# An antibody Fv against a DUF2203 protein

The target, a DUF2203 domain-containing protein from Chloroflexota: MPHYFTRAEAEALLPAISVELGKIQVHYRQAQGLEKDLEEMQVKSMGNGHHLQGKILHVQESLLEHVQALQQAMEELQTLGCELKDPEIGLIDFLSLRNGEEVYLCWHLGEEHIDYWHTLEAGFAGRQPFEDE

The starting antibody Fv: VH: QVQLQQSGPRLVRPSQTLSLTCAISGDPYVNILSRWNWIRQSPSRGLEWLGYTHLRLGELNDYAVSVKSRITVNPDTSRNQFTLQLNSVTPEDTALYYCARGRIREGFDYWGQGTLVTVSS VL: QSALTQPASVSGSPGQSITISCTGTSSDIGDNDRISWYQQHPDKAPKVLLYYVSERASGVSSRFSGSKSGNTASLTISGLQAEDQADYHCSSLLPGYRWVFGGGTKLTVL

Predicted starting complex, target first:
């Protein structure tokens, strides 16, 4: 019932996945910065920082724009059938079969090829190289 | 500035579902990218991370392998809260349960008060 | 899943410095700076002391410091005080947003 990727299928998607991961990383970093700015501004506003209210609304609007763009890119990844595991390093898992058992093909942004797999239990930390490569 | 208030039953019978709720106070815009976690603690296993969700990025969630077949963490954005459901509990699930805000750099910087849940007949 | 190894207990006298270790793999510790430390007094929730190896959380005394060498992270408490008697937990955030904790260390101040 679930779709199982071959290495060749997953490799073919990497250009499209990389485009969406690029968007995800940019918007995620921008949103993080805006979240930090908001936290600082709201502490000051609780004191005597009433003049910051217009800036707070502007930052809130900008934050929501980045979150919406992030959500859209994540939805696009879902339509490609892969799983985003870590937006900071662009870590992607592809559900696959190895000797009849479910595994993940494991790749992150910056790696040239899909050279690793891991069991569902082992995760990224326990990933293994393919023997034939 | 952020406060986490936990609620839910303290006694659950084996094979039933443990359900806990964590209500979040504070500005929702500051917490948009925050991951909302459940962590439990027992004398034999110490602290054990169970899983997380986002309130706005609910597609980004995950659970510890040890409970993945039995757990769901659900956001409730309209009530600014999230829930834990752990199915088919056994006495091994007896623990002190915490909800916590997790940030990638800052770790778990806000914790709920804890709920001691006992699983026994 | 990898587990972080901490000593079960450590002890020290007021005014001394003590160090609590947290050892894992290269993925847990060596190549990973997403390491945090928590203090937990009896019947209280954990409280973050340090994050990102050595950054002190807001309001945390400069007597608490952190470092990393190889696959071992360390929490050092200088000028040990009675109120430092607590459990201490290390944690690492692995790629793919998986948290692991050490087994915890009970610090006794003699």
């Amino acid at each position: 019932m679930p779709h199982y990727f071959t290495r060749a299928e997953a490799e073919a998607l990497l250009p499209a996945i990389s485009v969406e991961l690029g968007k995800i990383q940019v918007h995620y970093r921008q949103a993080q910065g805006l979240e930090k700015d908001l936290e600082e501004m709201q502490v000051k506003s609780m004191g005597n920082g009433h003049h910051l209210q217009g800036k707070i609304l502007h930052v809130q609007e900008s934050l929501l724009e980045h979150v919406q763009a992030l959500q859209q890119a994540m939805e696009e990844l879902q339509t490609l059938g892969c799983e985003l595991k870590d937006p900071e390093i662009g870590l992607i898992d592809f559900l696959s079969l190895r000797n009849g058992e479910e595994v993940y093909l494991c790749w992150h942004l910056g790696e040239e090829h899909i050279d690793y797999w891991h069991t569902l239990e082992a995760g990224f930390a326990g990933r293994q190289p393919f023997e034939d490569e | 500035q952020v406060q986490l208030q936990q609620s839910g039953p303290r006694l659950v019978r084996p094979s039933q579902t443990l359900s806990l709720t964590c209500a979040i106070s504070g500005d929702p815009y500051v917490n948009i990218l925050s991951r909302w976690n459940w962590i439990r603690q027992s004398p034999s296993r110490g602290l054990e991370w169970l899983g997380y969700t986002h309130l706005r990025l609910g597609e980004l969630n995950d659970y510890a392998v040890s409970v993945k077949s039995r757990i769901t963490v659900n956001p409730d954005t309209s009530r600014n809260q999230f829930t834990l459901q752990l199915n088919s509990v056994t006495p091994e699930d007896t623990a002190l349960y915490y909800c916590a805000r997790g940030r990638i750099r800052e770790g778990f910087d806000y914790w709920g008060q804890g709920t001691l849940v006992t699983v026994s007949s | 899943q990898s587990a972080l190894t901490q000593p079960a207990s450590v002890s020290g006298s007021p005014g001394q410095s003590i160090t609590i270790s947290c050892t894992g793999t290269s993925s847990d510790i060596g190549d990973n700076d997403r390491i945090s430390w928590y203090q937990q007094h009896p019947d209280k929730a954990p409280k973050v002391l340090l994050y990102y190896v050595s950054e002190r959380a807001s309001g945390v005394s400069s007597r608490f410091s952190g470092s990393k060498s190889g696959n071992t992270a360390s929490l050092t408490i200088s000028g040990l005080q009675a109120e430092d008697q607590a459990d201490y937990h290390c944690s690492s955030l692995l790629p793919g947003y998986r948290w692991v904790f050490g087994g915890g260390t009970k610090l006794t101040v003699l």

HC and LC mark the binder's heavy and light chains; residues without either label belong to the target. Numbering is sequential along each chain.

The site includes a helical surface, where Leu63, Leu64, Val67, Leu70 and Met74 meet CDR-H1 and CDR-H2, and where Glu35 engages both CDR-H1 and CDR-H3. The light chain meets strands and loops bearing Asp86, Glu88 and Phe124. All structures and binding changes here are computational predictions, not observations.

## CDR-H1 along the helices

The first candidate has threonine in place of HC Ile32 and ranks about level with the starting design, which remains the running best. The smaller side chain keeps Val67 but loses Leu63. The hydrogen bond to Glu35 comes from the binder's backbone and survives, which may explain the tolerance.

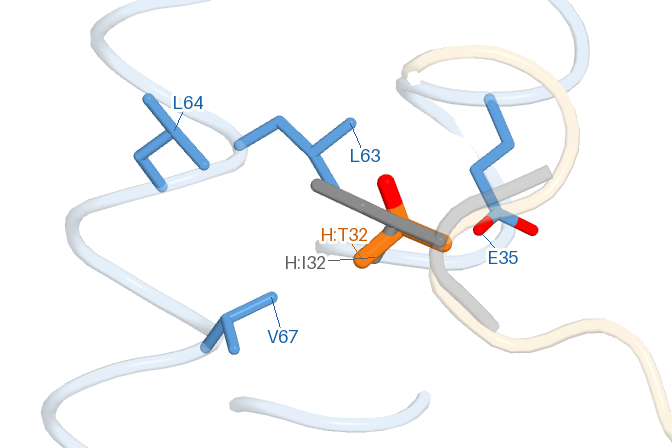
Threonine (orange) in place of HC Ile32 (gray), with target residues Glu35, Leu63, Leu64 and Val67 (blue). Dashes in these pictures mark polar contacts in a single prediction; the text follows the consensus of the predictions, so the two can differ.

Alanine in place of HC Tyr29 leaves predicted binding essentially unchanged. The ring lies against Gln60 and Leu64, whereas alanine only grazes the target, so that packing seems dispensable.

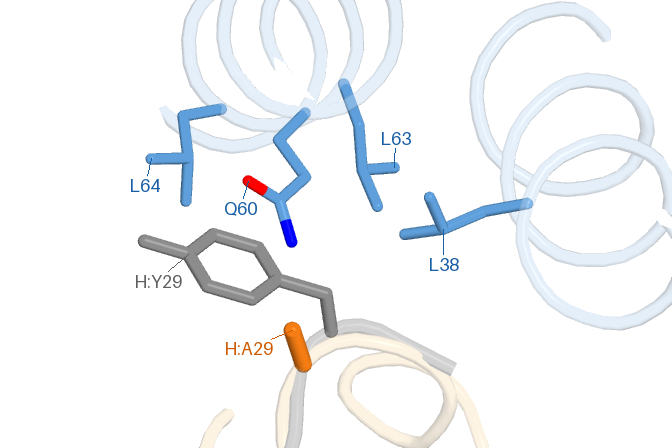
Alanine in place of HC Tyr29, with Leu38, Gln60, Leu63 and Leu64.

With threonine in place of HC Ser34, the ranking holds steady. Both small hydroxyl residues merely brush Glu35. Elsewhere, HC Leu60 picks up Pro87, while LC Arg34 loses its salt bridge to Asp86.

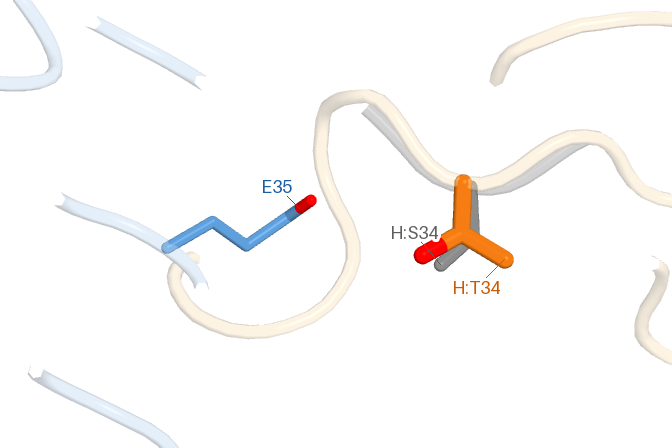
Threonine in place of HC Ser34, with Glu35.

Histidine in place of HC Asn31 brings no clear predicted gain or loss. Neither residue makes more than glancing contact with Glu35, suggesting that this side chain contributes little.

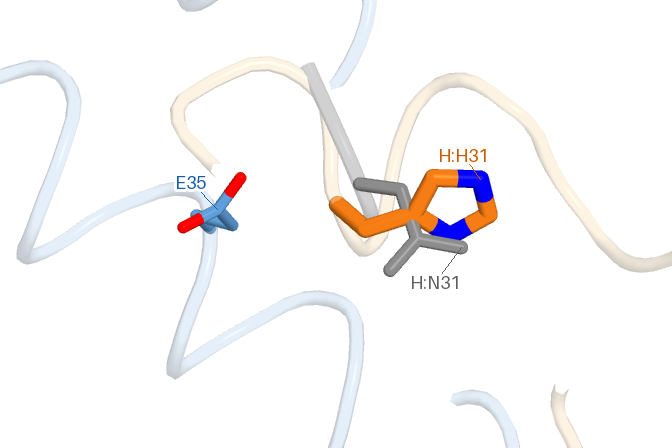
Histidine in place of HC Asn31, with Glu35.

## CDR-L3 and the heavy-chain loops

A candidate combining histidine in place of HC Arg101 with tyrosine in place of LC Gly96 ranks worse. The arginine's marginal contact with Glu39 disappears. Tyrosine settles against residues including Leu91 and Phe124 and hydrogen-bonds to Asp93 and His118, but the glycine's backbone bond to Asp86 is gone. Either change could be responsible, and added contacts evidently do not guarantee a better design.

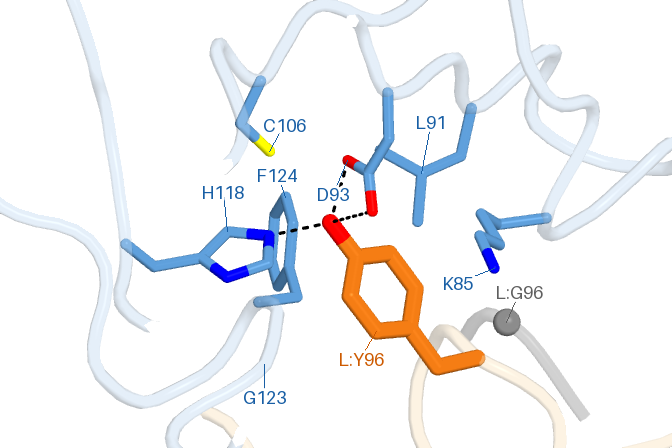
Tyrosine in place of LC Gly96, with Lys85, Leu91, Asp93, His118 and Phe124.

With tyrosine in place of HC Leu33 and arginine in place of HC Leu57, the Fv is predicted to bind more weakly. Tyrosine keeps Tyr28, Ala31 and Gln32 and reaches Leu70, but forfeits the backbone hydrogen bond to Glu35. Arginine trades packing against Leu70 and Gln71 for a hydrogen bond to Gln78. HC Asp27 also leaves Gln42 and sits near the like-charged Glu35. The larger residues may displace the loops, though their effects cannot be separated.

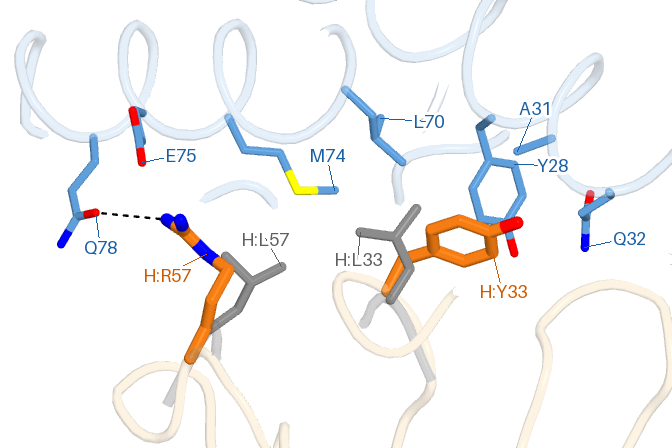
Tyrosine in place of HC Leu33 and arginine in place of HC Leu57, with Tyr28, Gln32, Leu70 and Gln78, the old binder overlaid on the new pose.

Lysine in place of HC Ile32, together with tyrosine in place of HC Ile104, roughly matches the running best in silico. Lysine retains Val67, plausibly through its hydrocarbon stem, and the backbone bond to Glu35, but loses Leu63. Tyrosine keeps Glu88 and gives up Tyr28.

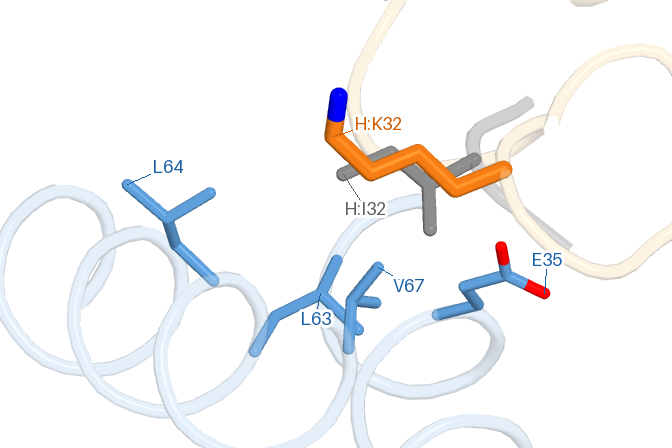
Lysine in place of HC Ile32, with Glu35, Leu63, Leu64 and Val67.

Pairing histidine in place of HC Asn31 with isoleucine in place of HC Leu57 makes little difference to the ranking. Histidine again hardly reaches Glu35. Isoleucine stays on Leu70 and exchanges Gln71 for Met74, so either aliphatic shape seems to suit this patch.

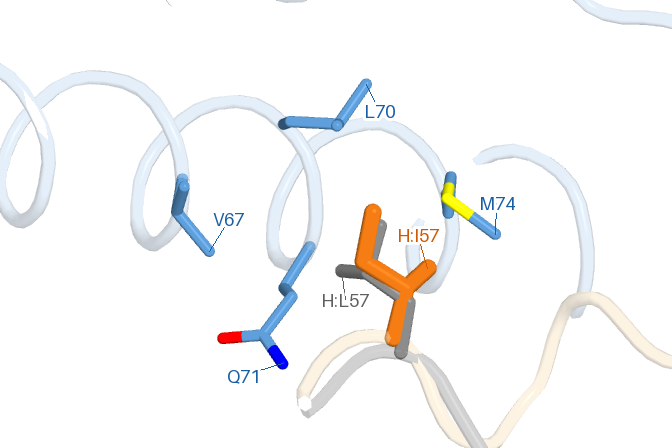
Isoleucine in place of HC Leu57, with Val67, Leu70, Gln71 and Met74.

Leucine in place of HC Ile104 is about equivalent by the score. Like tyrosine here, it holds Glu88 and lets go of Tyr28, suggesting that the latter contact is not essential.

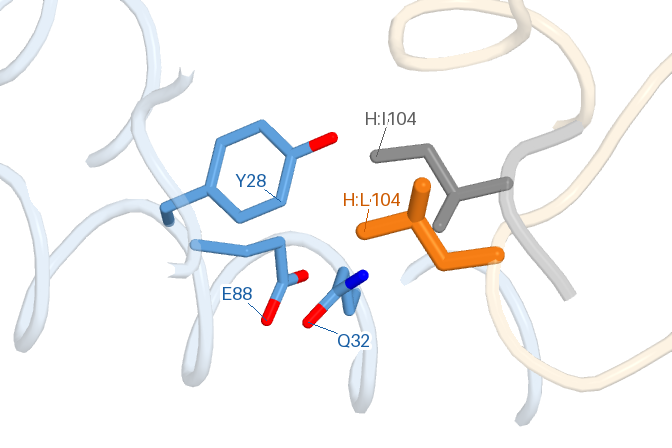
Leucine in place of HC Ile104, with Tyr28, Gln32 and Glu88.

Threonine in place of HC Val30 ranks alongside the running best. Swapping a methyl for a hydroxyl preserves the branched shape and the packing against Leu38 and Glu39, although LC Arg34 loses its bridge to Asp86.

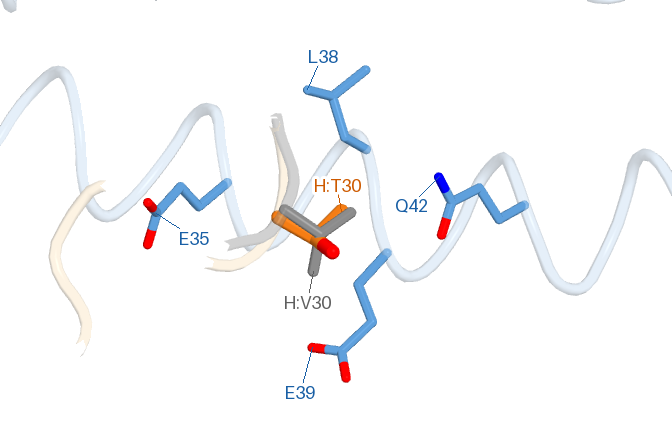
Threonine in place of HC Val30, with Glu35, Leu38, Glu39 and Gln42.

Arginine in place of LC Gly96 gives a predicted loss, so the starting design is still the running best. Arginine reaches Leu91 and Phe124, but Asp86 loses both the backbone hydrogen bond and its bridge to LC Arg34, and HC Ile104 leaves Glu88. Both bulky replacements at this position remove that backbone bond. Glycine, with no side chain, probably lets the loop approach Asp86 closely.

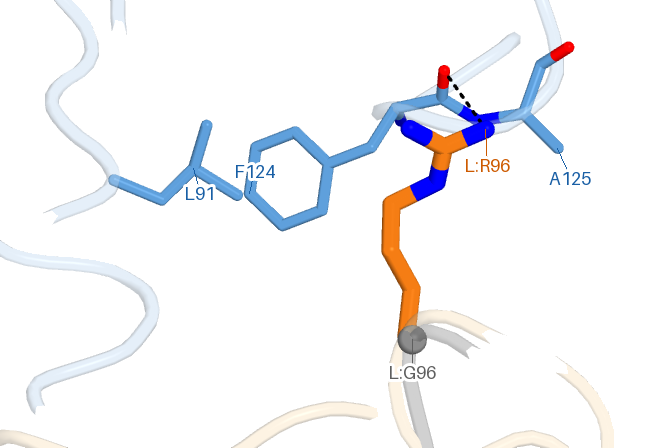
Arginine in place of LC Gly96, with Leu91, Phe124 and Ala125, the old binder overlaid on the new pose.

## Nonpolar and charged patches on the helices

Phenylalanine in place of HC Ile32 is predicted to bind more tightly, and this candidate becomes the running best. The residue keeps Leu63, Val67 and the backbone bond to Glu35 while adding Leu64. Its broad ring probably covers this nonpolar patch more fully than isoleucine, threonine or lysine. Elsewhere, LC Tyr51 hydrogen-bonds to Lys36, and HC Asp109 comes near the like-charged Glu39. HC Arg101 also bridges to Glu39, but it does so in several candidates that bring no gain.

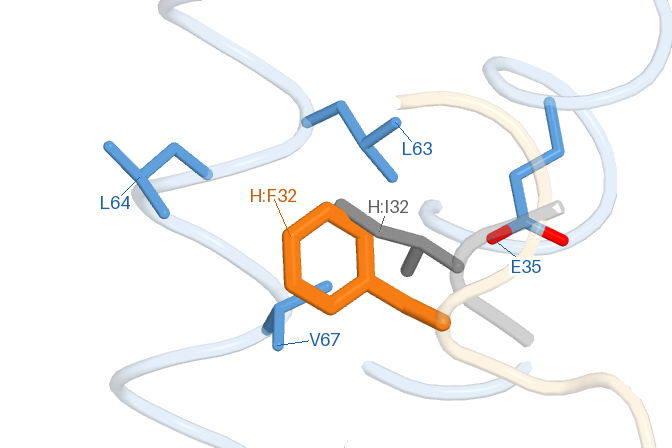
Phenylalanine in place of HC Ile32, with Glu35, Leu63, Leu64 and Val67.

On this background, threonine in place of HC Val30 underperforms in silico and is dropped. Its own contacts, still Leu38 and Glu39, do not explain why. The cost may be indirect, since HC Ile104 loses Tyr28 and LC Tyr51 loses Lys36. A change tolerated in one design need not be tolerated in another.

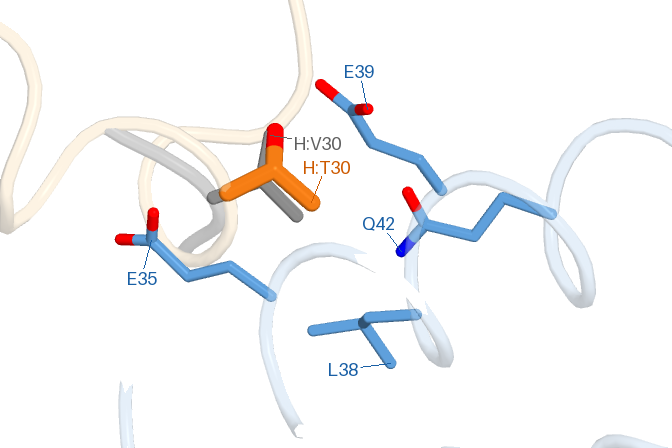
Threonine in place of HC Val30, beside Glu35, Leu38, Glu39 and Gln42.

Aspartate in place of HC Glu106 yields a predicted gain and is carried forward. Glutamate scarcely meets Lys36, whereas aspartate forms a salt bridge with it. The charge is the same, so the shorter side chain probably positions its carboxylate better. HC Arg105 also gains a bridge to Glu88 and HC Asp109 no longer crowds Glu39, though LC Tyr51 gives up its bond to Lys36.

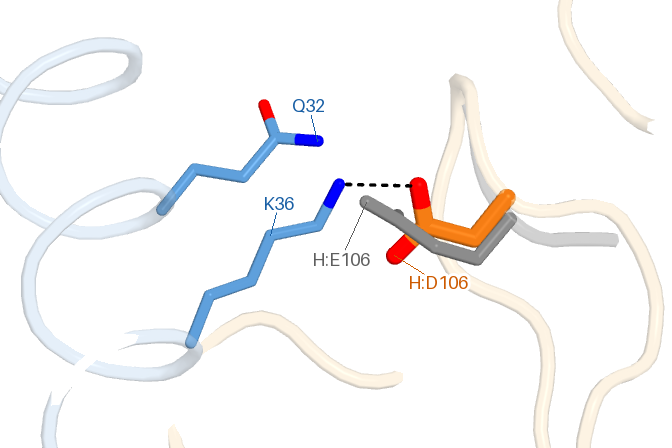
Aspartate in place of HC Glu106, with Gln32 and Lys36.

Lysine in place of HC Tyr29 ties roughly with the running best and is not kept. Like alanine, it only skims Leu38, Gln60 and Leu63, further evidence that the ring is optional.

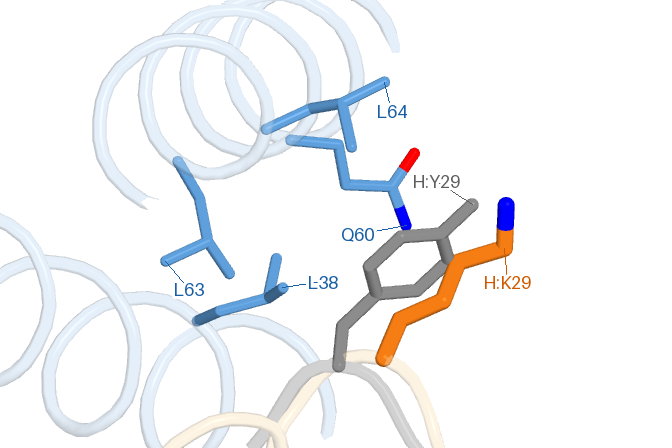
Lysine in place of HC Tyr29, with Leu38, Gln60, Leu63 and Leu64.

Predicted binding stays about the same with leucine in place of HC Asp27, so aspartate remains. Leucine loses the hydrogen bond and packing with Gln42 and only brushes Glu39. HC Pro28 now rests against Gln42, perhaps compensating.

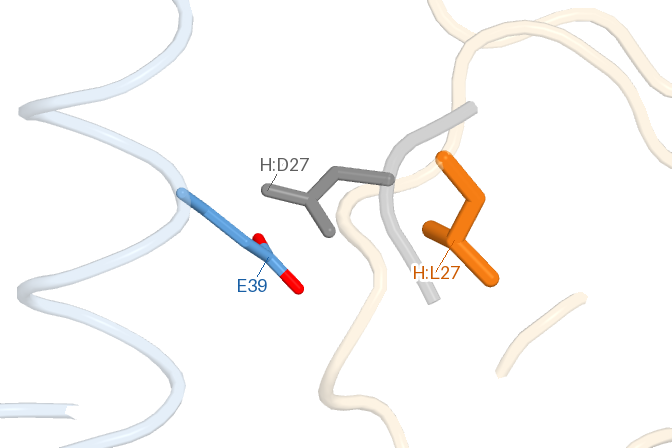
Leucine in place of HC Asp27, with Glu39, the old binder overlaid on the new pose.

## CDR-H2 and CDR-L3

The candidate with proline in place of HC Gly58 and leucine in place of LC Tyr97 ranks better and becomes the running best. Where glycine has no stable contact, proline lies against Gln71, Met74 and Glu75, with a backbone hydrogen bond to Gln78. Its ring may also stiffen the loop. Leucine rests on Asp86, whereas tyrosine only grazes Lys85. Tyr28 gains hydrogen bonds to HC Arg35 and the HC Leu33 backbone. Neither change is tested alone, so the credit belongs to the pair.

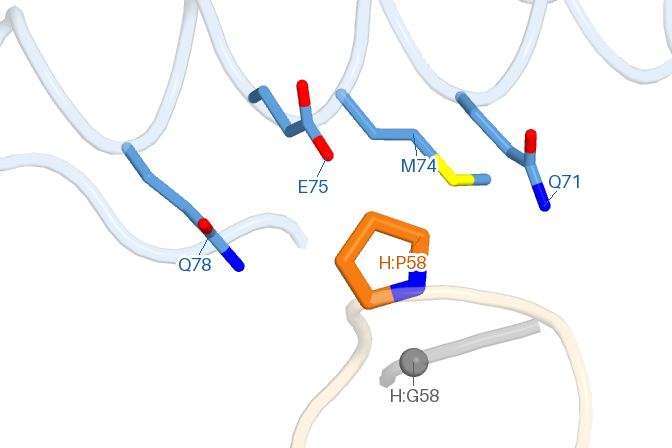
Proline in place of HC Gly58, with Gln71, Met74, Glu75 and Gln78.

## The whole interface

The overall best design carries HC Phe32, HC Pro58, HC Asp106 and LC Leu97. It ranks far better than the start, and its interface is predicted with confidence.

Its sequence: VH: QVQLQQSGPRLVRPSQTLSLTCAISGDPYVNFLSRWNWIRQSPSRGLEWLGYTHLRLPELNDYAVSVKSRITVNPDTSRNQFTLQLNSVTPEDTALYYCARGRIRDGFDYWGQGTLVTVSS VL: QSALTQPASVSGSPGQSITISCTGTSSDIGDNDRISWYQQHPDKAPKVLLYYVSERASGVSSRFSGSKSGNTASLTISGLQAEDQADYHCSSLLPGLRWVFGGGTKLTVL

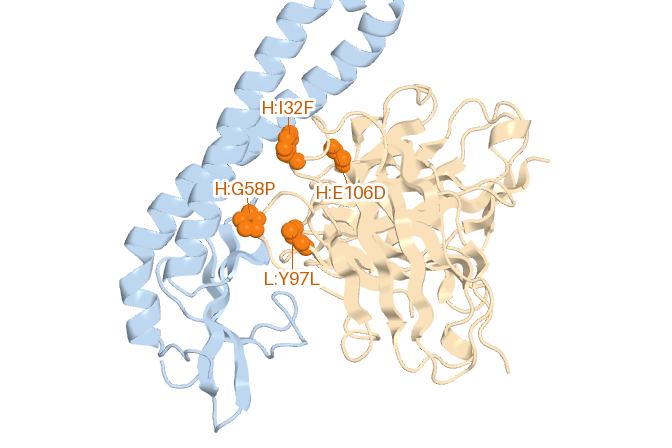
The final complex, with the target pale blue, the binder pale orange and side chains that differ from the start as orange spheres.

On the helices, the predictions favor nonpolar coverage: an aromatic ring at HC 32 over Leu63, Leu64 and Val67, leucine at HC 33 beside Tyr28, and an aliphatic residue at HC 57 against Leu70 and Met74. Proline at HC 58 and leucine at LC 97 are favored as a pair.

Around this packing, they favor complementary charges. A short acid at HC 106 meets Lys36, while arginines at HC 101, HC 103, HC 105 and LC 34 pair with the acidic Glu35, Glu39, Asp86 and Glu88. HC positions 27, 29, 31, 34 and 104 tolerate the replacements tried.

The predictions argue for keeping the backbone bonds to Glu35 and Asp86. They disfavor bulky residues in place of LC Gly96, threonine at HC 30 once HC Phe32 is present, and the combination of tyrosine at HC 33 with arginine at HC 57.